Single-residue variants of a minibinder against a Bacteroidota ATP/GTP-binding protein

The target is an ATP/GTP-binding protein from Bacteroidota.

Target sequence: MKTLKKLIIILLIGITTQAQAQHTLTKIWESDTTLAVPESVLLSASGMYVSLVDGQAWDADGKGGIAKIDRDGKIINANWVSGLHAPKGMGLWKNRLYVADITEVVVIDTLNGNIDSRIPITGAKGLNDITVDAKGVIYVSDSELGIVTKIKNGKPSTYLKGHVGANGLKAIGDNLYMVSDGGVLKIGANKKITRIGSIPKKGSDGLEPIGDREFLFTIYSGQIFYLNARGDNQLLLDTEAKKIYSADIAYDPASHMVYVPTLFGNSVVAYRLD

Starting binder sequence: MTEEEERNERMLRYFIGEAKRYAREKGWGPEALDPDSPEFEEIMEYIKEEAPFAYEYIMRLVEEARRRR

Predicted structure:
């Protein structure tokens, strides 16, 4: 029924609807496979930071770290920071890198790679993604608790709760955008929540804006979706059958490059978004 | 080990962590991850829903271990 109706609509308005933008991802490169279980990527002016779990997903085993790679996928330093546990999401504010590491946010000086401090998040069990707004306020999701914590001037407080699977976060202007089991959500400055898209499969992870009210988001098992401004999903890539995971995503609007850490592939893959 | 076997071992190690997290959320101890425990089936249903290839790999190892007993 729905497939037939979609086909009939396409046929009836074919030429005009064929002009509707669709996106594609074309693989451009894959890094060397020396990045130990990379979970997140964060762009910087000169390259990107890659969080390395290197072990069990939520264990405080001390094996985790941060690597640096350049925009062409060359590994600058695979062990730039060591002694983290299971680092995941990252955010950048000036010369400070903030890293979600299970129950705490680790603060790293980007000039030297030193850990300057650790911000414990009381009661946290599964810190996952980080975003930093234009004022330097940090938001961190806890996927296990369904909580988003706000850190302002080094002081954490609960910002949102009741969002099981809370993961990918992006601060844009005065708004916070989030993927969770309940969908792709927009949280306004007054904390009004609007669902702007559905999650077609459990396991939503990374979220990246690519235009006005347009996003890429990942399902960590290998799917990358485009979400348009009307709330429609387009599957761009599915690597699940190849066992290539997509735990996070980063997008550079200047080059249209998309970067995806592969977890068990020990690499970062770059695609061009067209 | 082959590259595929190394990838599978990294996947196994990672999802053992997910299984432990699920067990903790249920208030279960580490014995819940024992394949002979009553809790194991529920943990594996969670893993199957989250990561089907990890589930298949784990269950293959479990079946192999059961045959050796």
């Amino acid at each position: 029924m729905k497939t037939l109706k979609k086909l009939i609509i396409i046929l009836l308005i074919g030429i005009t609807t064929q002009a509707q933008a669709q996106h594609t991802l074309t693989k451009i490169w894959e890094s060397d496979t020396t990045l130990a279980v990379p979970e997140s990527v964060l762009l910087s002016a000169s390259g990107m930071y890659v969080s390395l779990v290197d072990g069990q997903a939520w264990d405080a085993d001390g094996k985790g770290g941060i690597a640096k790679i350049d925009r062409d996928g060359k590994i600058i330093n695979a062990n730039w920071v060591s002694g983290l546990h299971a680092p995941k999401g990252m955010g950048l504010w000036k010369n400070r890198l903030y890293v979600a590491d299970i129950t705490e946010v680790v603060v790293i000086d980007t000039l030297n790679g030193n850990i300057d401090s650790r911000i414990p998040i009381t009661g946290a069990k599964g810190l996952n993604d980080i975003t930093v707004d234009a004022k330097g306020v940090i938001y961190v999701s806890d996927s296990e608790l369904g909580i988003v914590t706000k850190i302002k001037n080094g002081k954490p407080s609960t910002y949102l709760k009741g969002h099981v699977g809370a993961n990918g976060l992006k601060a844009i202007g005065d708004n916070l955008y989030m993927v969770s089991d309940g969908g792709v959500l927009k949280i306004g400055a007054n904390k009004k929540i609007t669902r702007i898209g559905s999650i077609p499969k459990k396991g939503s992870d990374g979220l990246e804006p690519i235009g006005d009210r347009e996003f890429l988001f990942t399902i960590y098992s290998g799917q990358i979706f485009y979400l348009n401004a009307r709330g429609d999903n387009q599957l761009l890539l599915d690597t699940e059958a190849k066992k290539i995971y997509s735990a996070d995503i980063a997008y550079d609007p200047a080059s249209h490059m998309v970067y995806v850490p592969t977890l068990f592939g020990n690499s970062v893959v770059a695609y061009r978004l067209d | 080990m082959t590259e595929e076997e190394e990838r599978n071992e990294r996947m196994l190690r990672y999802f053992i962590g997910e299984a432990k997290r699920y067990a903790r959320e249920k208030g279960w101890g580490p014995e819940a991850l024992d394949p002979d425990s009553p809790e194991f089936e529920e943990i594996m249903e969670y893993i199957k829903e989250e990561a089907p290839f990890a589930y298949e790999y784990i269950m293959r190892l479990v079946e192999e271990a059961r045959r050796r007993r």

All structures and binding outcomes here are computed predictions, not measurements.

(1) Predicted annotation for Y14Q: strongly affinity-reducing. In the starting design, which is the first incumbent, Tyr14 on binder helix 1 lies against target Val37, Val53, Ala57 and Phe264. It also hydrogen-bonds to target Lys88 and, backbone to backbone, to Ala57. The variant cannot be placed reliably on the target, probably because a smaller, polar glutamine cannot replace a ring in this largely nonpolar site.

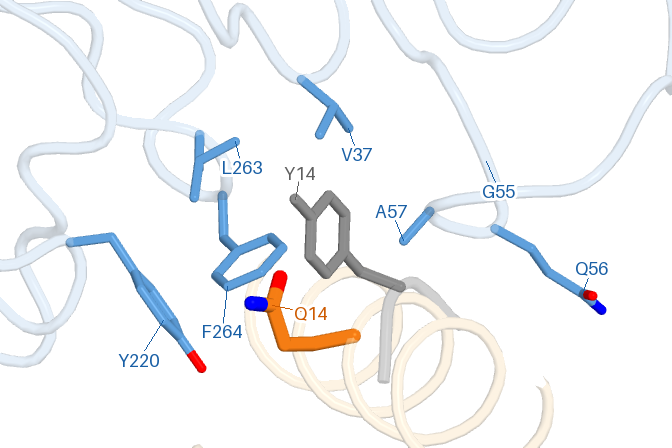
Y14Q laid onto the earlier design's pose, with the old side chain in gray, the new one in orange and target residues including Val37, Ala57 and Phe264 in blue. Each close-up shows one of several predicted models, with close polar atoms joined by dashes; the discussion ignores those that don't recur across predictions.

(2) If R10E is introduced, binding is predicted to weaken sharply. Binder Arg10, on helix 1, contacts target Val37, Phe264 and Asn266, and hydrogen-bonds to Asn266 and the Phe264 backbone. No dependable binding geometry emerges with glutamate, whose shorter, negative side chain presumably cannot replace arginine as a hydrogen-bond donor.

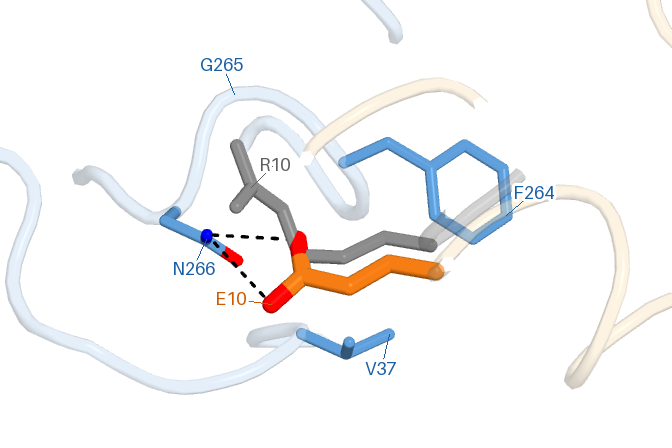
R10E with target Val37, Phe264, Gly265 and Asn266.

(3) Once F15Y is introduced, the design becomes a weaker binder in the prediction. Phe15 on binder helix 1 rests against the rings of target Tyr220 and Phe264. The variant's placement is uncertain, so its contacts are unknown, but an added hydroxyl may be hard to accommodate among these aromatic residues.

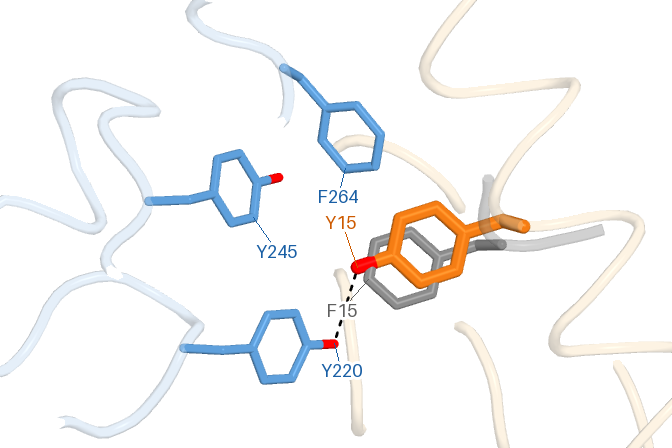
F15Y with target Tyr220, Tyr245 and Phe264.

(4) What Y14F does to predicted binding, relative to the incumbent, is essentially nothing. Binder Phe14 keeps the contacts with target Val37, Val53, Ala57 and Phe264 and the backbone hydrogen bond, losing only the bond to target Lys88. The ring therefore appears to matter much more than the hydroxyl. The starting design remains the incumbent.

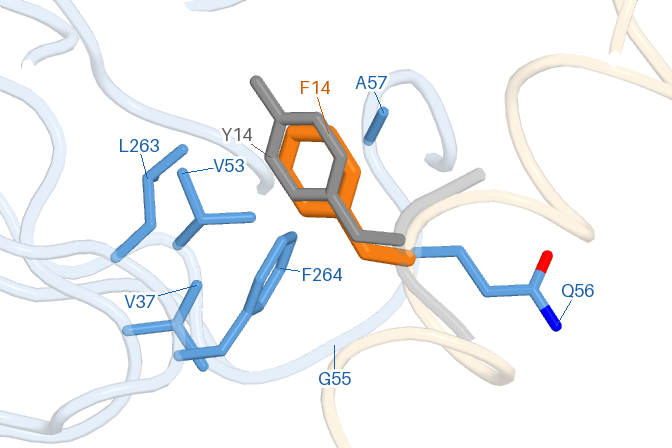
Y14F with target residues including Val37, Val53, Ala57 and Phe264.

(5) Predicted annotation for E50L: affinity-enhancing. Glu50 on binder helix 2 lies alongside target Lys202 and forms a salt bridge with it. Leucine gives up both interactions but retains the hydrogen bond from its backbone to target Tyr220. These contacts do not explain the gain, although a salt bridge may not repay the cost of stripping water from a carboxylate. E50L is carried forward.

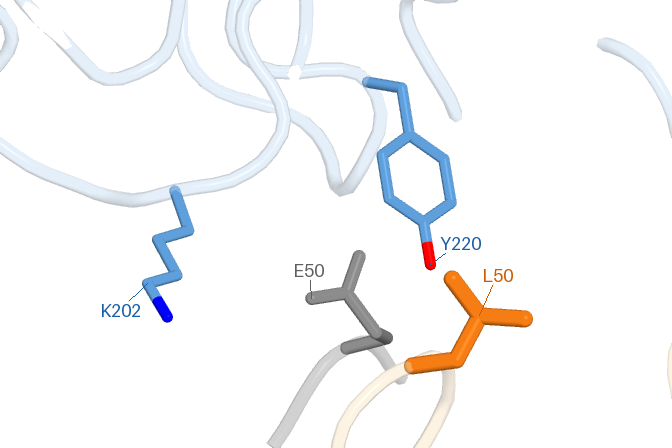
E50L with target Lys202 and Tyr220.

(6) If Y14L is introduced into the new incumbent, binding is expected to weaken greatly. Binder Tyr14 sits among target Val37, Val53, Ala57 and Phe264, whereas the leucine variant has no well-defined bound position. Hydrophobicity alone seems insufficient, since branched leucine lacks the reach and flat face that tyrosine and phenylalanine share.

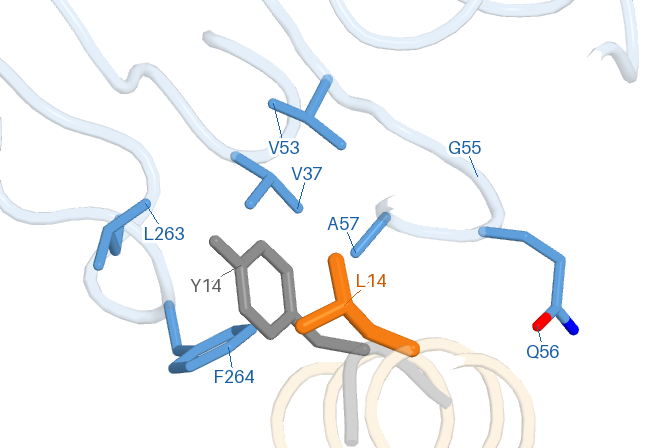
Y14L with target residues including Val37, Val53, Leu263 and Phe264.

(7) Once Y14A is introduced, the design becomes a much weaker binder in the model. Alanine leaves only a methyl group where the binder's ring meets the target's nonpolar site, and the resulting complex is too uncertain to interpret. Together with the glutamine, phenylalanine and leucine variants, this suggests that position 14 needs an aromatic ring.

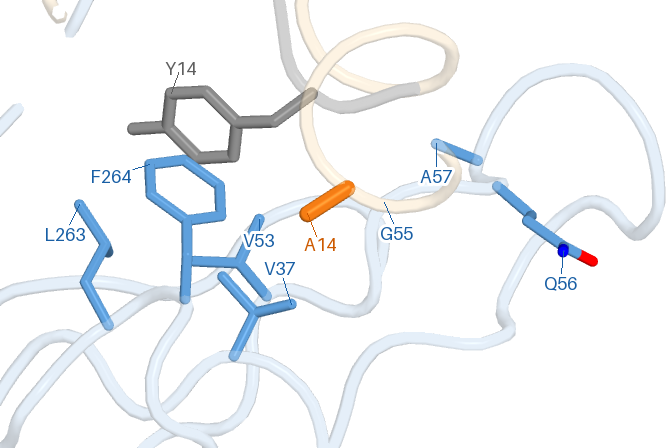
Y14A with target residues including Val37, Val53, Ala57 and Phe264.

(8) The predicted effect of E25I, relative to the incumbent, is to improve binding. Glu25 on binder helix 1 places a negative charge close to target Glu144, while isoleucine rests against that residue without any charge. Relief of repulsion is the likely benefit, and a new salt bridge between binder Glu49 and target Lys202 may contribute. The incumbent now carries E50L and E25I.

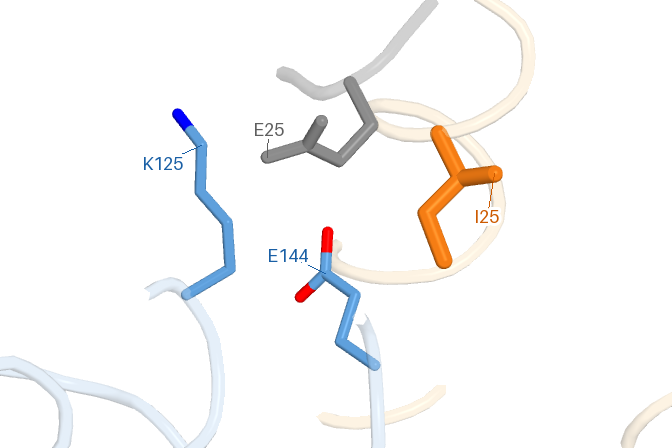
E25I with target Lys125 and Glu144.

(9) Predicted annotation for E18K: strongly affinity-reducing. Glu18 on binder helix 1 touches target Ala57 and Trp58 and hydrogen-bonds to the latter. Lysine keeps both neighbors but loses the bond, consistent with its inability to accept one from the indole NH. Binder Arg21 also trades target Glu144 for Lys125, which binder Ile25 now touches too, and binder Arg10 loses its hydrogen bond to target Asn266. The penalty may reflect both the local loss and this wider rearrangement.

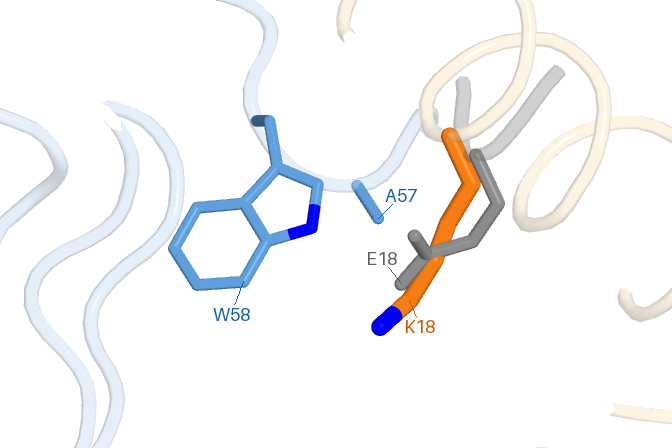
E18K with target Ala57 and Trp58.

(10) If N8D is introduced, binding is predicted to stay about the same. Asn8 on binder helix 1 only grazes target Lys243, while aspartate forms a salt bridge with it. The new pair brings no clear advantage, perhaps because water competes well for charges at the margin of an interface. The edit is not retained.

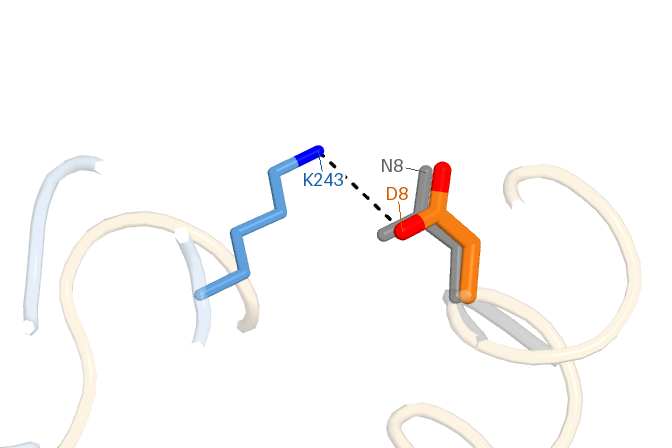
N8D with target Lys243.

(11) Once R21M is introduced, the design is predicted to become a tighter binder. Arg21 on binder helix 1 contacts target Trp58 and Glu144, forming a salt bridge with the latter. Methionine touches both without the bridge, and its flexible, nonpolar side chain plausibly suits the tryptophan ring. Elsewhere, binder Ile16 meets target Gln56 and binder Glu18 gains a hydrogen bond to target Tyr220, while binder Glu49 loses its salt bridge to target Lys202. R21M joins E50L and E25I in the incumbent.

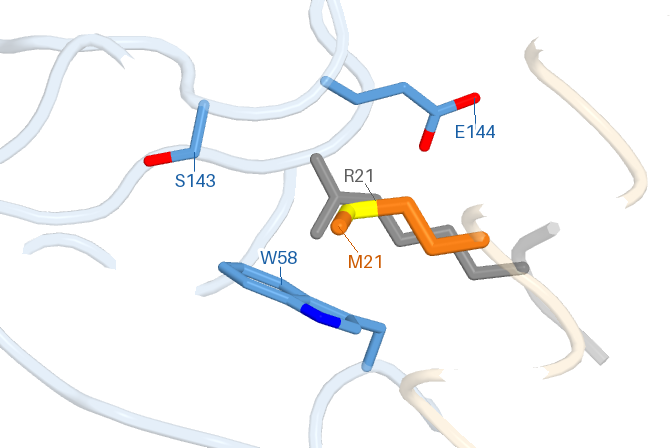
R21M with target Trp58, Ser143 and Glu144.

(12) What F15Y does to predicted binding, relative to this incumbent, is reduce it greatly. Binder Phe15 here nestles among target Tyr220, Tyr245 and Phe264. Tyrosine gains a hydrogen bond to Tyr220 but loses contact with Tyr245. Among other shifts, binder Glu18 loses its own bond to Tyr220 and lies near the like-charged target Glu144, which loses its salt bridge with binder Arg24. As in variant 3, the hydroxyl seems poorly tolerated, even though it finds a partner here.

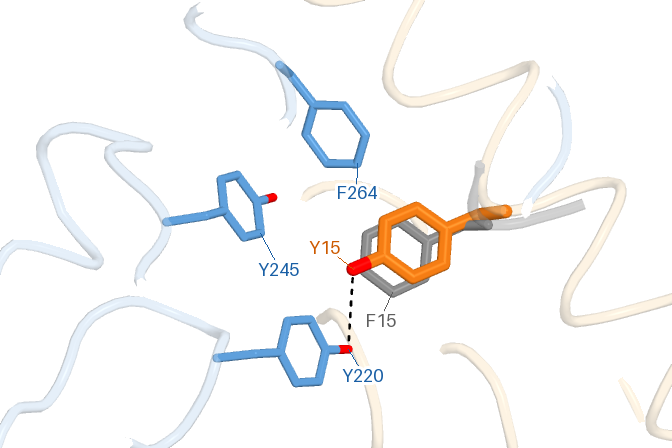
F15Y with target Tyr220, Tyr245 and Phe264.

(13) Predicted annotation for Y14L on the current incumbent: strongly affinity-reducing. Binder Tyr14 now contacts target Leu263 as well as Val37, Val53, Ala57 and Phe264. With leucine, the model again settles on no trustworthy arrangement. The retained edits apparently cannot compensate for losing this ring.

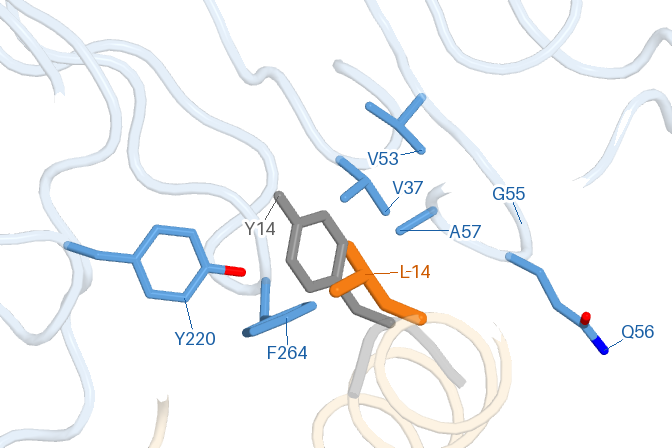
Y14L with target residues including Val37, Val53, Ala57 and Phe264.

(14) If E49Y is introduced, binding is expected to weaken. Glu49 on binder helix 2 lies against target Lys202, as does the tyrosine, so the local contact does not explain the result. The cost may arise along helix 1, where binder Ile16 leaves target Gln56 and binder Arg24 loses its salt bridge to target Glu144. Binder Glu18 also loses its hydrogen bond to target Tyr220 and comes close to Glu144. The incumbent is unchanged.

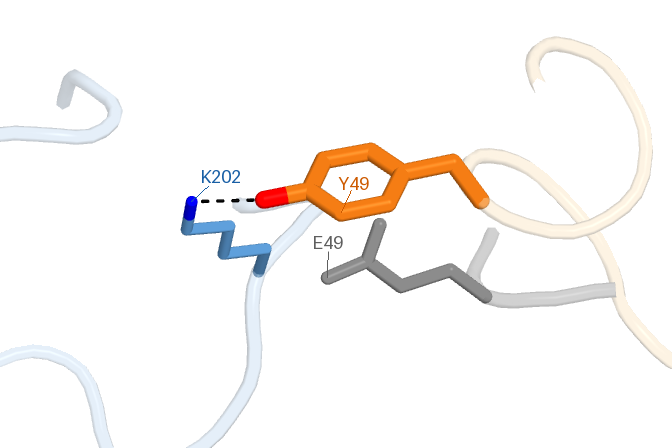
E49Y with target Lys202.

The highest-ranked design in the series is variant 11, which carries R21M, E25I and E50L. It is predicted to bind far better than the starting design, and its interface is modelled with confidence.

Final binder sequence: MTEEEERNERMLRYFIGEAKMYARIKGWGPEALDPDSPEFEEIMEYIKELAPFAYEYIMRLVEEARRRR

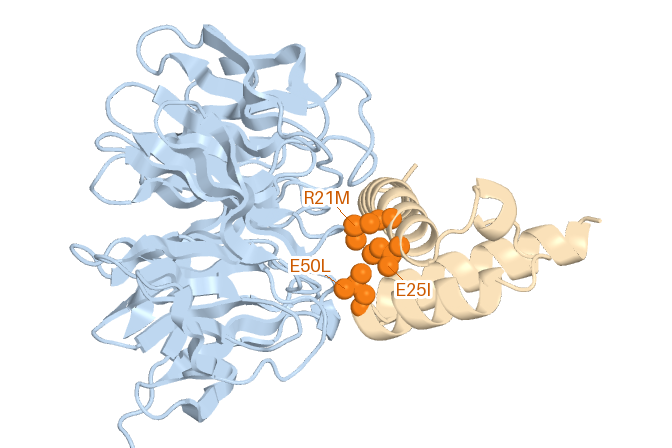
The whole final complex, with the target in pale blue, the binder in pale orange and the side chains changed by R21M, E25I and E50L as orange spheres.

The predictions favor an interface carried by binder positions 10, 14, 15 and 18 on helix 1. Position 14 calls for an aromatic ring, either tyrosine or phenylalanine, against target Val37, Val53, Ala57 and Phe264. Position 15 favors phenylalanine among target Tyr220, Tyr245 and Phe264. Hydrogen bonds flank these rings, with arginine at position 10 reaching target Asn266 and the Phe264 backbone, and glutamate at position 18 reaching target Trp58 and Tyr220.

Around this core, the predictions favor nonpolar side chains over the starting charges: methionine at 21 beside target Trp58, isoleucine at 25 beside target Glu144, and leucine at 50, which in the final model contacts target Lys202 and Tyr220. They disfavor removing the ring at 14, adding a hydroxyl at 15, reversing the charge at 10 or 18, and placing tyrosine at 49 or an acidic side chain next to target Glu144. Salt bridges alone are a poor guide to predicted affinity here, since adding one at position 8 changes little and the favored edits at 21 and 50 each remove one.